# A nanobody against the endonuclease VapC

The starting design was a nanobody that sat with all three CDR loops against a mostly helical face of VapC, a tRNA(fMet)-specific endonuclease from Bacillota. Every structure and binding outcome here comes from computation, not from experiment.

Target sequence: MVMLDTNMILRYLLNDNEDMALEAEDIIKKGQVYVTIEIIAEVVYVLKGVYSVEREKIKECLLIFLKEVTAVEEEVLKLGIETYARHNLDFPDCILYAYNKIKGYEIKTFDKKLLKLLNQTS

Starting nanobody: QVQLVESGGGMVQPGGSLRLSCAASGFVFIHFDMSWVRRAPGKGPEWVSTIKAAEGTTNYADSVKGRFTISRDNAKNTLYLQMNSLKPEDTALYYCAAEQILTGREHWGQGTQVTVSS

A model of the two together, with the target as the first chain:
């Protein structure tokens, strides 16, 4: 079982260092690569904050990536990514929303935007 | 080390068909939107078709809709263009182009010539 750190994932997704991106691709193609919500959250943070990537592009890229790797809590992660593209929430809040919808967890938060979203039926 | 190498061009009569290929190497193919762009003699570049990295959504210029089909094989890092019902107006140098979905960085091939004439 293999896990990639955030930097390896970023080189793979950005392809901004060709040798590093191809090395990451080789590892992923060999299979049994696992990712966690924590690592994906860091990837999202860097793509948005450092590289100024738009949310829709982050979603597009990550949904492709999740087809190549095994994600812990995949259903929660996918909904979190989709929520992130549709709403102006930080990614961790999108994950809390996803846990509410997928796992039924009650979410306690001071964030008014997240509270509004949790109280919607749609 | 990035390379895009087009092939499959040639001479064909009106109404004929050709299949173009573009072999890609030196980058992670599935993270790039892929396009065909053509340049006819004495004219500027004309976008022909794009296939997006995600879900394979395709778009075509009006001049080729219904006659051309773009496709990609991500396992082989290869882009294709099936060209049917070819017309003399399709005569051009056909370029393969790749655009990174996160950064917009572009790579281009050298082109393959398609000539449609009697």
């Amino acid at each position: 079982m293999v896990m990639l750190d955030t930097n390896m994932i970023l080189r793979y997704l950005l392809n901004d260092n060709e040798d590093m991106a191809l090395e990451a691709e080789d590892i992923i193609k060999k299979g049994q690569v696992y990712v966690t919500i924590e690592i994906i959250a860091e990837v999202v943070y860097v793509l948005k904050g450092v590289y100024s990537v738009e949310r829709e592009k982050i979603k597009e890229c990550l949904l492709i990536f999740l087809k190549e790797v095994t994600a812990v809590e995949e259903e929660v992660l996918k909904l979190g990514i989709e929520t992130y593209a549709r709403h102006n929430l930080d990614f961790p809040d999108c994950i809390l929303y996803a846990y509410n919808k997928i796992k039924g967890y009650e979410i306690k938060t001071f964030d008014k935007k997240l509270l509004k979203l949790l109280n919607q039926t749609s | 080390q990035v390379q895009l190498v087009e092939s499959g061009g040639g001479m064909v009569q009106p109404g004929g068909s050709l299949r173009l290929s573009c072999a890609a190497s030196g980058f992670v193919f599935i993270h790039f939107d892929m396009s065909w762009v053509r340049r006819a003699p004495g004219k500027g570049p004309e976008w022909v078709s794009t296939i997006k990295a995600a879900e394979g959504t395709t778009n075509y210029a009006d001049s080729v809709k219904g006659r051309f089909t773009i496709s990609r094989d991500n396992a082989k890092n290869t882009l294709y263009l099936q060209m049917n019902s070819l017309k003399p107006e399709d005569t051009a140098l056909y370029y393969c182009a790749a655009e990174q979905i996160l950064t917009g960085r572009e790579h281009w091939g050298q082109g393959t010539q398609v000539t449609v004439s009697s």

Numbering runs sequentially along each chain, without an antibody scheme. CDR1 reached from target Tyr12 and Asn15 across to Glu68, and CDR2 lay along the target helix carrying Glu60, Ile64 and Lys67. CDR3 met target Leu13, Leu14 and Cys61 and hydrogen-bonded to nearby backbone.

## Along the target's Glu60 to Glu68 helix

The first design combined Ile30 to Trp, Ala53 to His and Arg105 to Asn, one mutation per CDR, and its predicted affinity was lower. Trp30 added target Ile64 to the existing Glu68 contact, and His53 lay against Glu60 and Ile64, where alanine had only grazed Ile64. Asn105, however, lost arginine's hydrogen bond to the target's Asn15 backbone, and binder Phe32 left Asn15 too. No single mutation could be blamed, and none was kept.

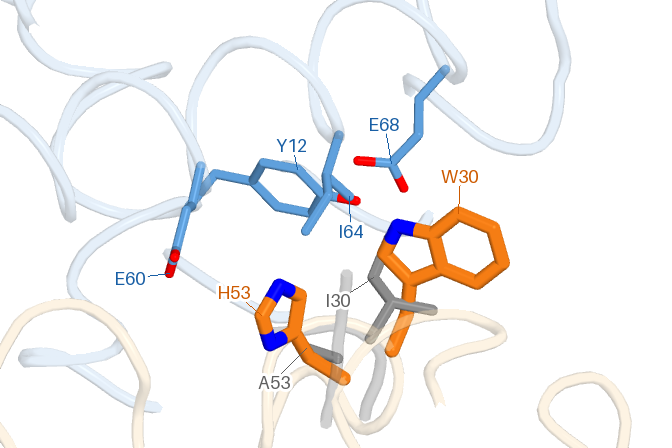
Ile30 to Trp and Ala53 to His near target Glu60, Ile64 and Glu68, with old side chains gray, new ones orange and target residues blue. These views use one predicted model apiece and draw its polar contacts as dashes; the text counts only contacts that most of the models share.

Glu55 to Trp, in CDR2, left predicted affinity about the same. A salt bridge to target Lys67 gave way to packing against Leu63 and Lys67, apparently an even trade. The starting sequence remained the working design.

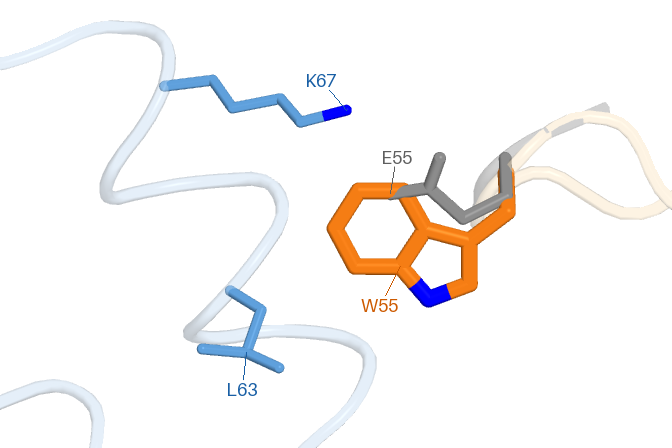
Glu55 to Trp beside target Leu63 and Lys67.

## CDR1 between target Tyr12 and Glu68

With His31 to Phe in CDR1, predicted affinity was much higher, and this became the working design. Histidine had touched target Tyr12 and Leu13 and hydrogen-bonded to the Tyr12 backbone. Phenylalanine gave up the bond but kept both neighbors and also reached Cys61, Ile64 and Phe65, while binder Ile30 gained Ile64. This largely hydrophobic patch probably suited a nonpolar ring better than a polar imidazole.

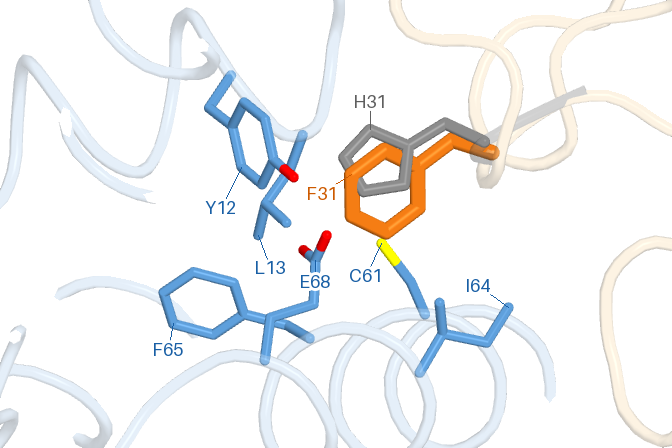
His31 to Phe among target Tyr12, Leu13, Cys61, Ile64 and Phe65.

Three CDR1 mutations together, Phe27 to Tyr, Ile30 to Leu and Phe31 back to His, were computed to be unfavorable. Position 27 stayed at the fringe of the interface, and Leu30 kept isoleucine's partners. His31 hydrogen-bonded to target Glu68 but lost Leu13 and Cys61. Given the preceding design, the reversion was the likeliest cause, and Phe31 stayed.

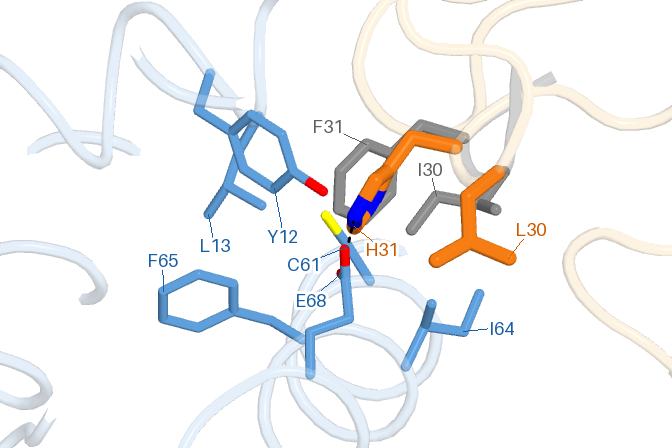
Phe31 to His and Ile30 to Leu near target Tyr12, Ile64, Phe65 and Glu68.

## CDR3 and CDR1 around target Leu13

Gln100 to His, in CDR3, was computed to be favorable and joined the working design. Glutamine had hydrogen-bonded to the backbone of target Leu13. Histidine bonded to the backbones of both Leu13 and Leu14 and rested against Leu14 and Asn15, while binder Val28 gained packing with Asn15. The ring seemed to offer both polar atoms for the backbone and a flat surface to pack with.

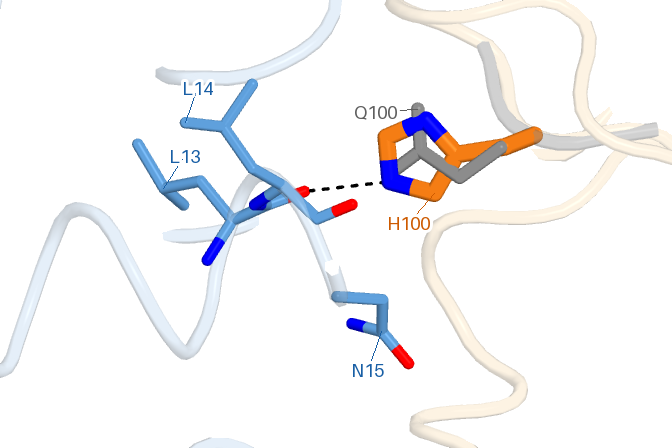
Gln100 to His beside target Leu13, Leu14 and Asn15.

Combining Phe31 to Tyr, His100 back to Gln and Ile101 to Arg gave a much lower predicted affinity, so all three were dropped. Tyr31 hydrogen-bonded to target Glu68 and the Phe65 backbone but stopped packing against Phe65. Gln100 held both backbone bonds without histidine's packing, and Arg101 traded target Cys61 for a salt bridge to Glu60. At each site, polar contacts may have been poor compensation for lost packing.

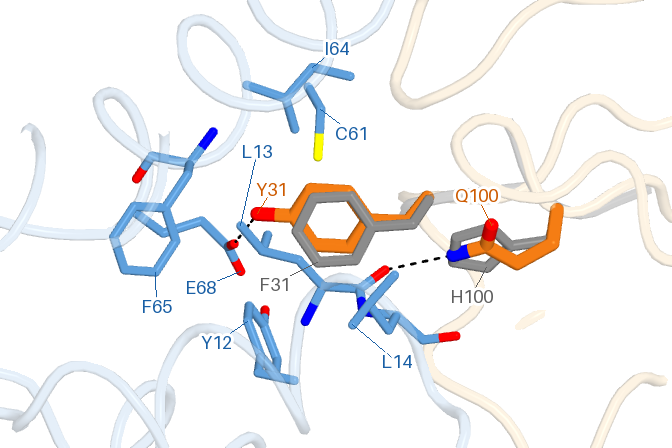
Phe31 to Tyr and His100 to Gln near target Leu13, Leu14, Phe65 and Glu68.

On its own, Ile30 to Leu was computed to be neutral and was not adopted. Both isomers lay against target Ile64 and Glu68, suggesting that the position of the branch mattered little at this CDR1 site.

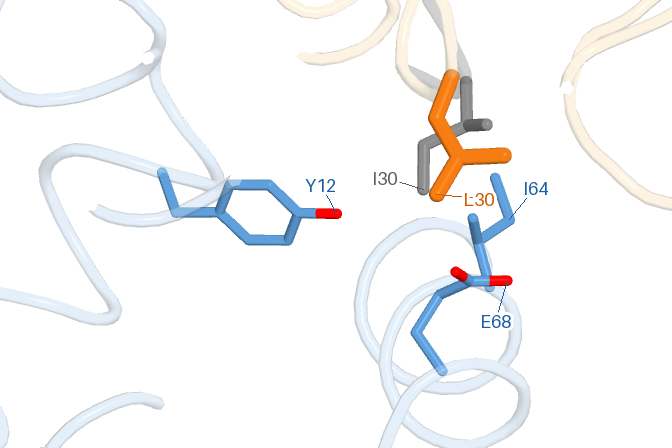
Ile30 to Leu with target Tyr12, Ile64 and Glu68.

## The Glu60 and Asn15 sides of the target

Predicted affinity was higher with Lys52 to Arg and Ala54 to Tyr in CDR2, plus Arg105 to Phe in CDR3. Lysine had only brushed target Glu60, whereas Arg52 formed a salt bridge with it, despite lying near the like charge of Lys57. Tyr54 kept alanine's contacts with Glu60 and Ile64 and added Leu63. Phe105 lost the bond to the target's Asn15 backbone and found no steady partner. The contacts pointed toward CDR2, though the effects were not separated, and all three mutations entered the working design.

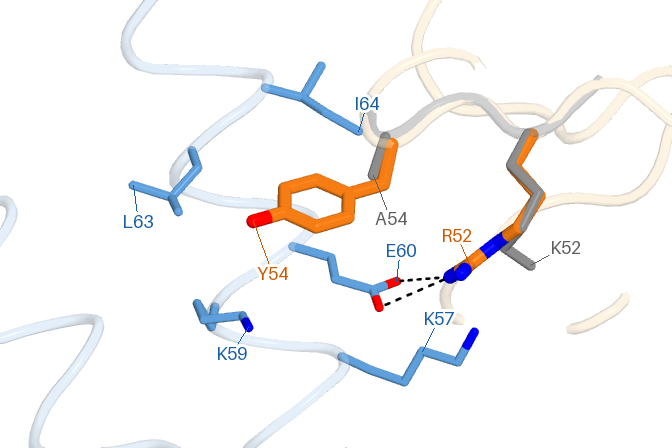
Ala54 to Tyr and Lys52 to Arg near target Lys57, Glu60, Leu63 and Ile64.

A design carrying Ile30 to Pro, Phe32 to Asn and His100 to Trp was computed to be strongly unfavorable and was discarded. The old residues had engaged target Ile64 and Glu68, Asn15, and the backbone of Leu13 and Leu14, respectively. The mutant could not be placed reliably on the target, so its contacts offered no explanation.

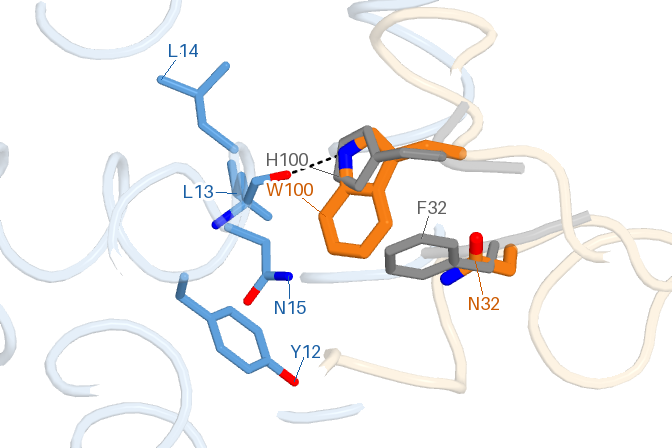
His100 to Trp and Phe32 to Asn with target Tyr12, Leu13, Leu14 and Asn15.

Phe32 to Tyr, in CDR1, made no appreciable difference to predicted affinity. The ring still leaned on target Asn15 and now hydrogen-bonded to it as well. Such a bond may do little more than replace one to water, and the working design kept Phe32.

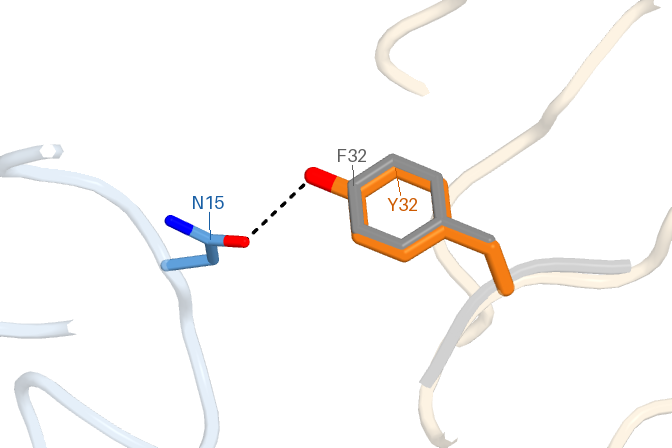
Phe32 to Tyr beside target Asn15.

When Arg52 to Tyr, Tyr54 back to Ala and His100 to Asn were made together, predicted affinity was lower. Tyr52 lost the salt bridge to target Glu60 and made no lasting contact, while Ala54 touched only Glu60. Asn100 preserved both backbone hydrogen bonds but no longer packed against target Leu14. Any of these losses could have contributed, and the set was left behind.

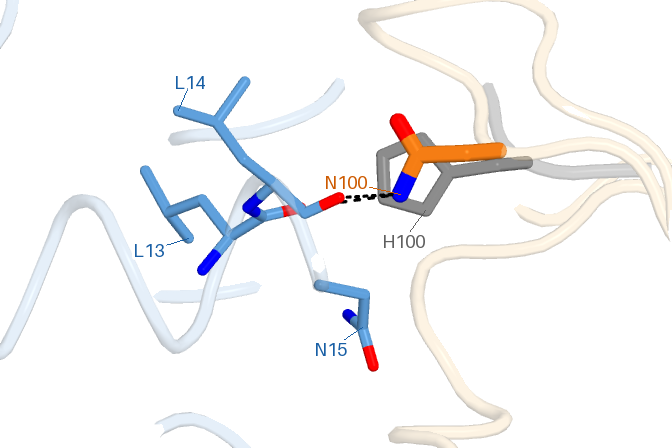
His100 to Asn beside target Leu13, Leu14 and Asn15.

## CDR1 and CDR3 near target Tyr12 and Cys61

Phe31 to Val, Phe32 to Val and Ile101 to Asp together gave a much lower predicted affinity and were not retained. No trustworthy pose emerged. The mutations removed the ring spanning the target's hydrophobic patch and the ring on Asn15, and put a charge where isoleucine had met Cys61. Each was a plausible cost, but their shares were unknown.

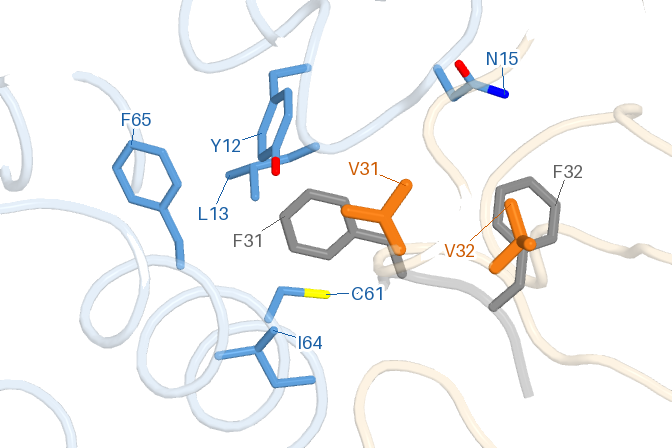
Phe31 to Val and Phe32 to Val with target Tyr12, Asn15, Cys61 and Phe65.

Val28 to Pro, in CDR1, was computed to be unfavorable, so valine stayed. Proline still touched target Tyr12, Asn15 and Ala21, but lost Glu25 and the hydrogen bond from the binder backbone to Asn15. Binder Phe32 also came away from Asn15. Proline has no amide hydrogen to donate, which could explain the missing bond.

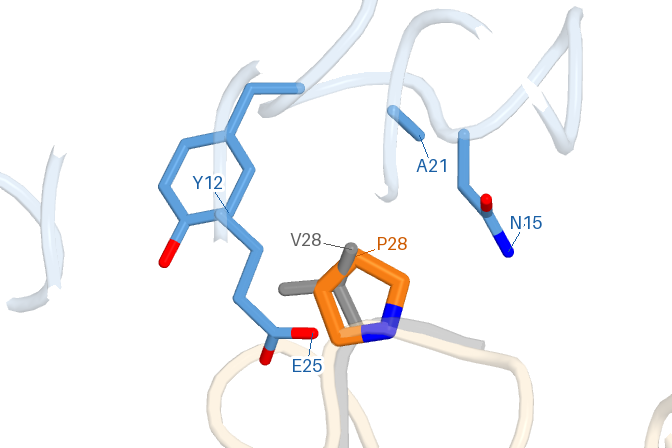
Val28 to Pro among target Tyr12, Asn15, Ala21 and Glu25.

With Ile101 to Arg alone in CDR3, predicted affinity was much lower. Arginine kept the contact with target Cys61 and formed a salt bridge with Glu60, but it also came close to the positive Lys57. Binder Phe31 lost target Phe65, and binder Tyr54 shifted from Glu60 and Leu63 toward Lys67 and Glu68. Repulsion and disturbed packing probably outweighed the salt bridge, and the mutation was dropped.

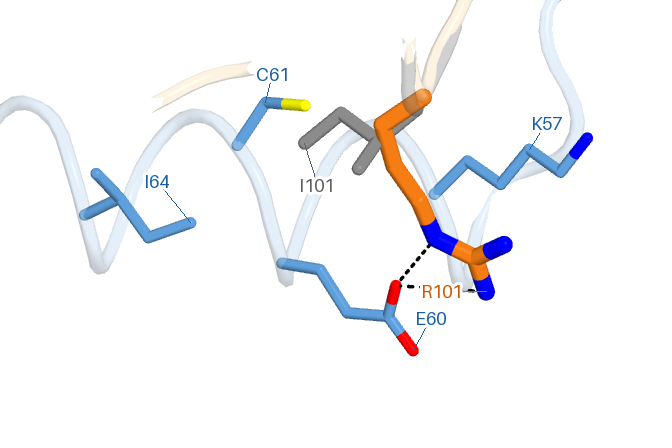
Ile101 to Arg near target Lys57, Glu60, Cys61 and Ile64.

Ile101 to Val was computed to be unfavorable. One carbon smaller, valine lost target Cys61 and only skimmed Lys57. Binder Leu102 lost target Leu14, and Tyr54 shifted as it had with arginine. Isoleucine, which stayed, seemed to have the size and nonpolar character to fill this spot without unsettling its neighbors.

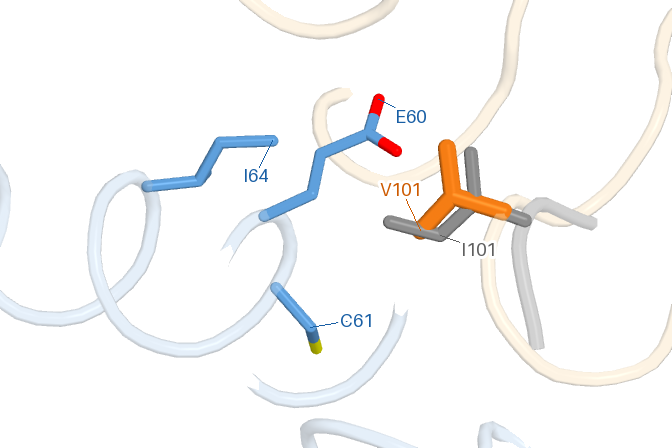
Ile101 to Val near target Glu60, Cys61 and Ile64.

## CDR2 over target Ile64

Tyr54 to Phe gave a lower predicted affinity and was not kept. Without its hydroxyl, the ring held target Ile64 but left Glu60 and Leu63 for Lys67. In CDR1, Ile30 lost target Ile64 and Phe31 lost Phe65. Tyr54 had shown no hydrogen bond to the target in the working design, so the contacts did not explain why the hydroxyl mattered.

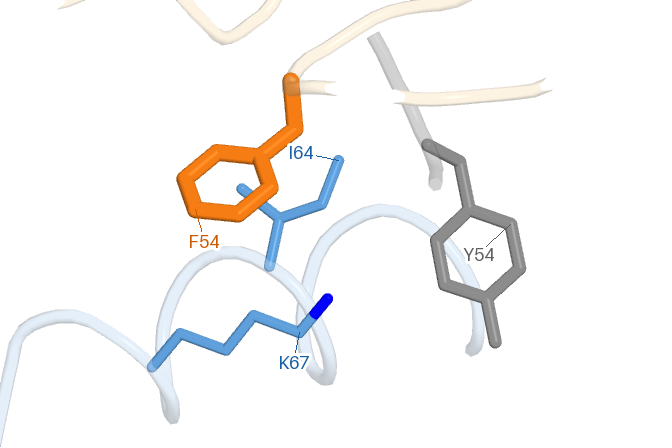
Tyr54 to Phe near target Ile64 and Lys67, with the old binder laid onto the new pose.

## The whole interface

The best design carried His31 to Phe, Lys52 to Arg, Ala54 to Tyr, Gln100 to His and Arg105 to Phe. Its predicted affinity was much higher than the starting design's, and its interface was modelled with confidence.

Final nanobody: QVQLVESGGGMVQPGGSLRLSCAASGFVFIFFDMSWVRRAPGKGPEWVSTIRAYEGTTNYADSVKGRFTISRDNAKNTLYLQMNSLKPEDTALYYCAAEHILTGFEHWGQGTQVTVSS

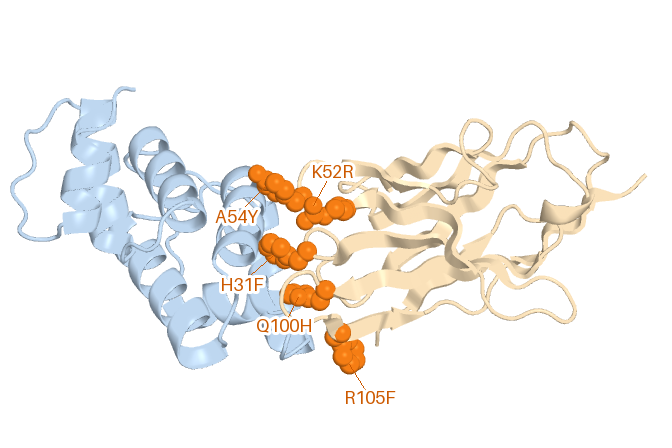
The final complex, with the target pale blue, the binder pale orange and side chains that differ from the start as orange spheres.

The predictions favored a nonpolar center on the binder: Phe31 spanning target Tyr12, Leu13, Cys61, Ile64 and Phe65, with Ile101 and the unmutated Leu102 also meeting Cys61. Beside it they favored His100, which both packed and hydrogen-bonded to the target backbone, and Val28, with its backbone bond to Asn15. On the target helix, tyrosine was preferred to phenylalanine at binder position 54, accompanied by Arg52 bridging to Glu60, although that arginine was never tested alone. Binder Leu30, Tyr32 and Trp55 were tolerated without gain.

The predictions argued against histidine at 31, proline at 28, and arginine or the smaller valine at 101. Tyrosine or valine at 31, aspartate at 101 and asparagine or tryptophan at 100 also looked unpromising, though only in combinations. Added hydrogen bonds and salt bridges were generally not favored when they came at the expense of the central packing.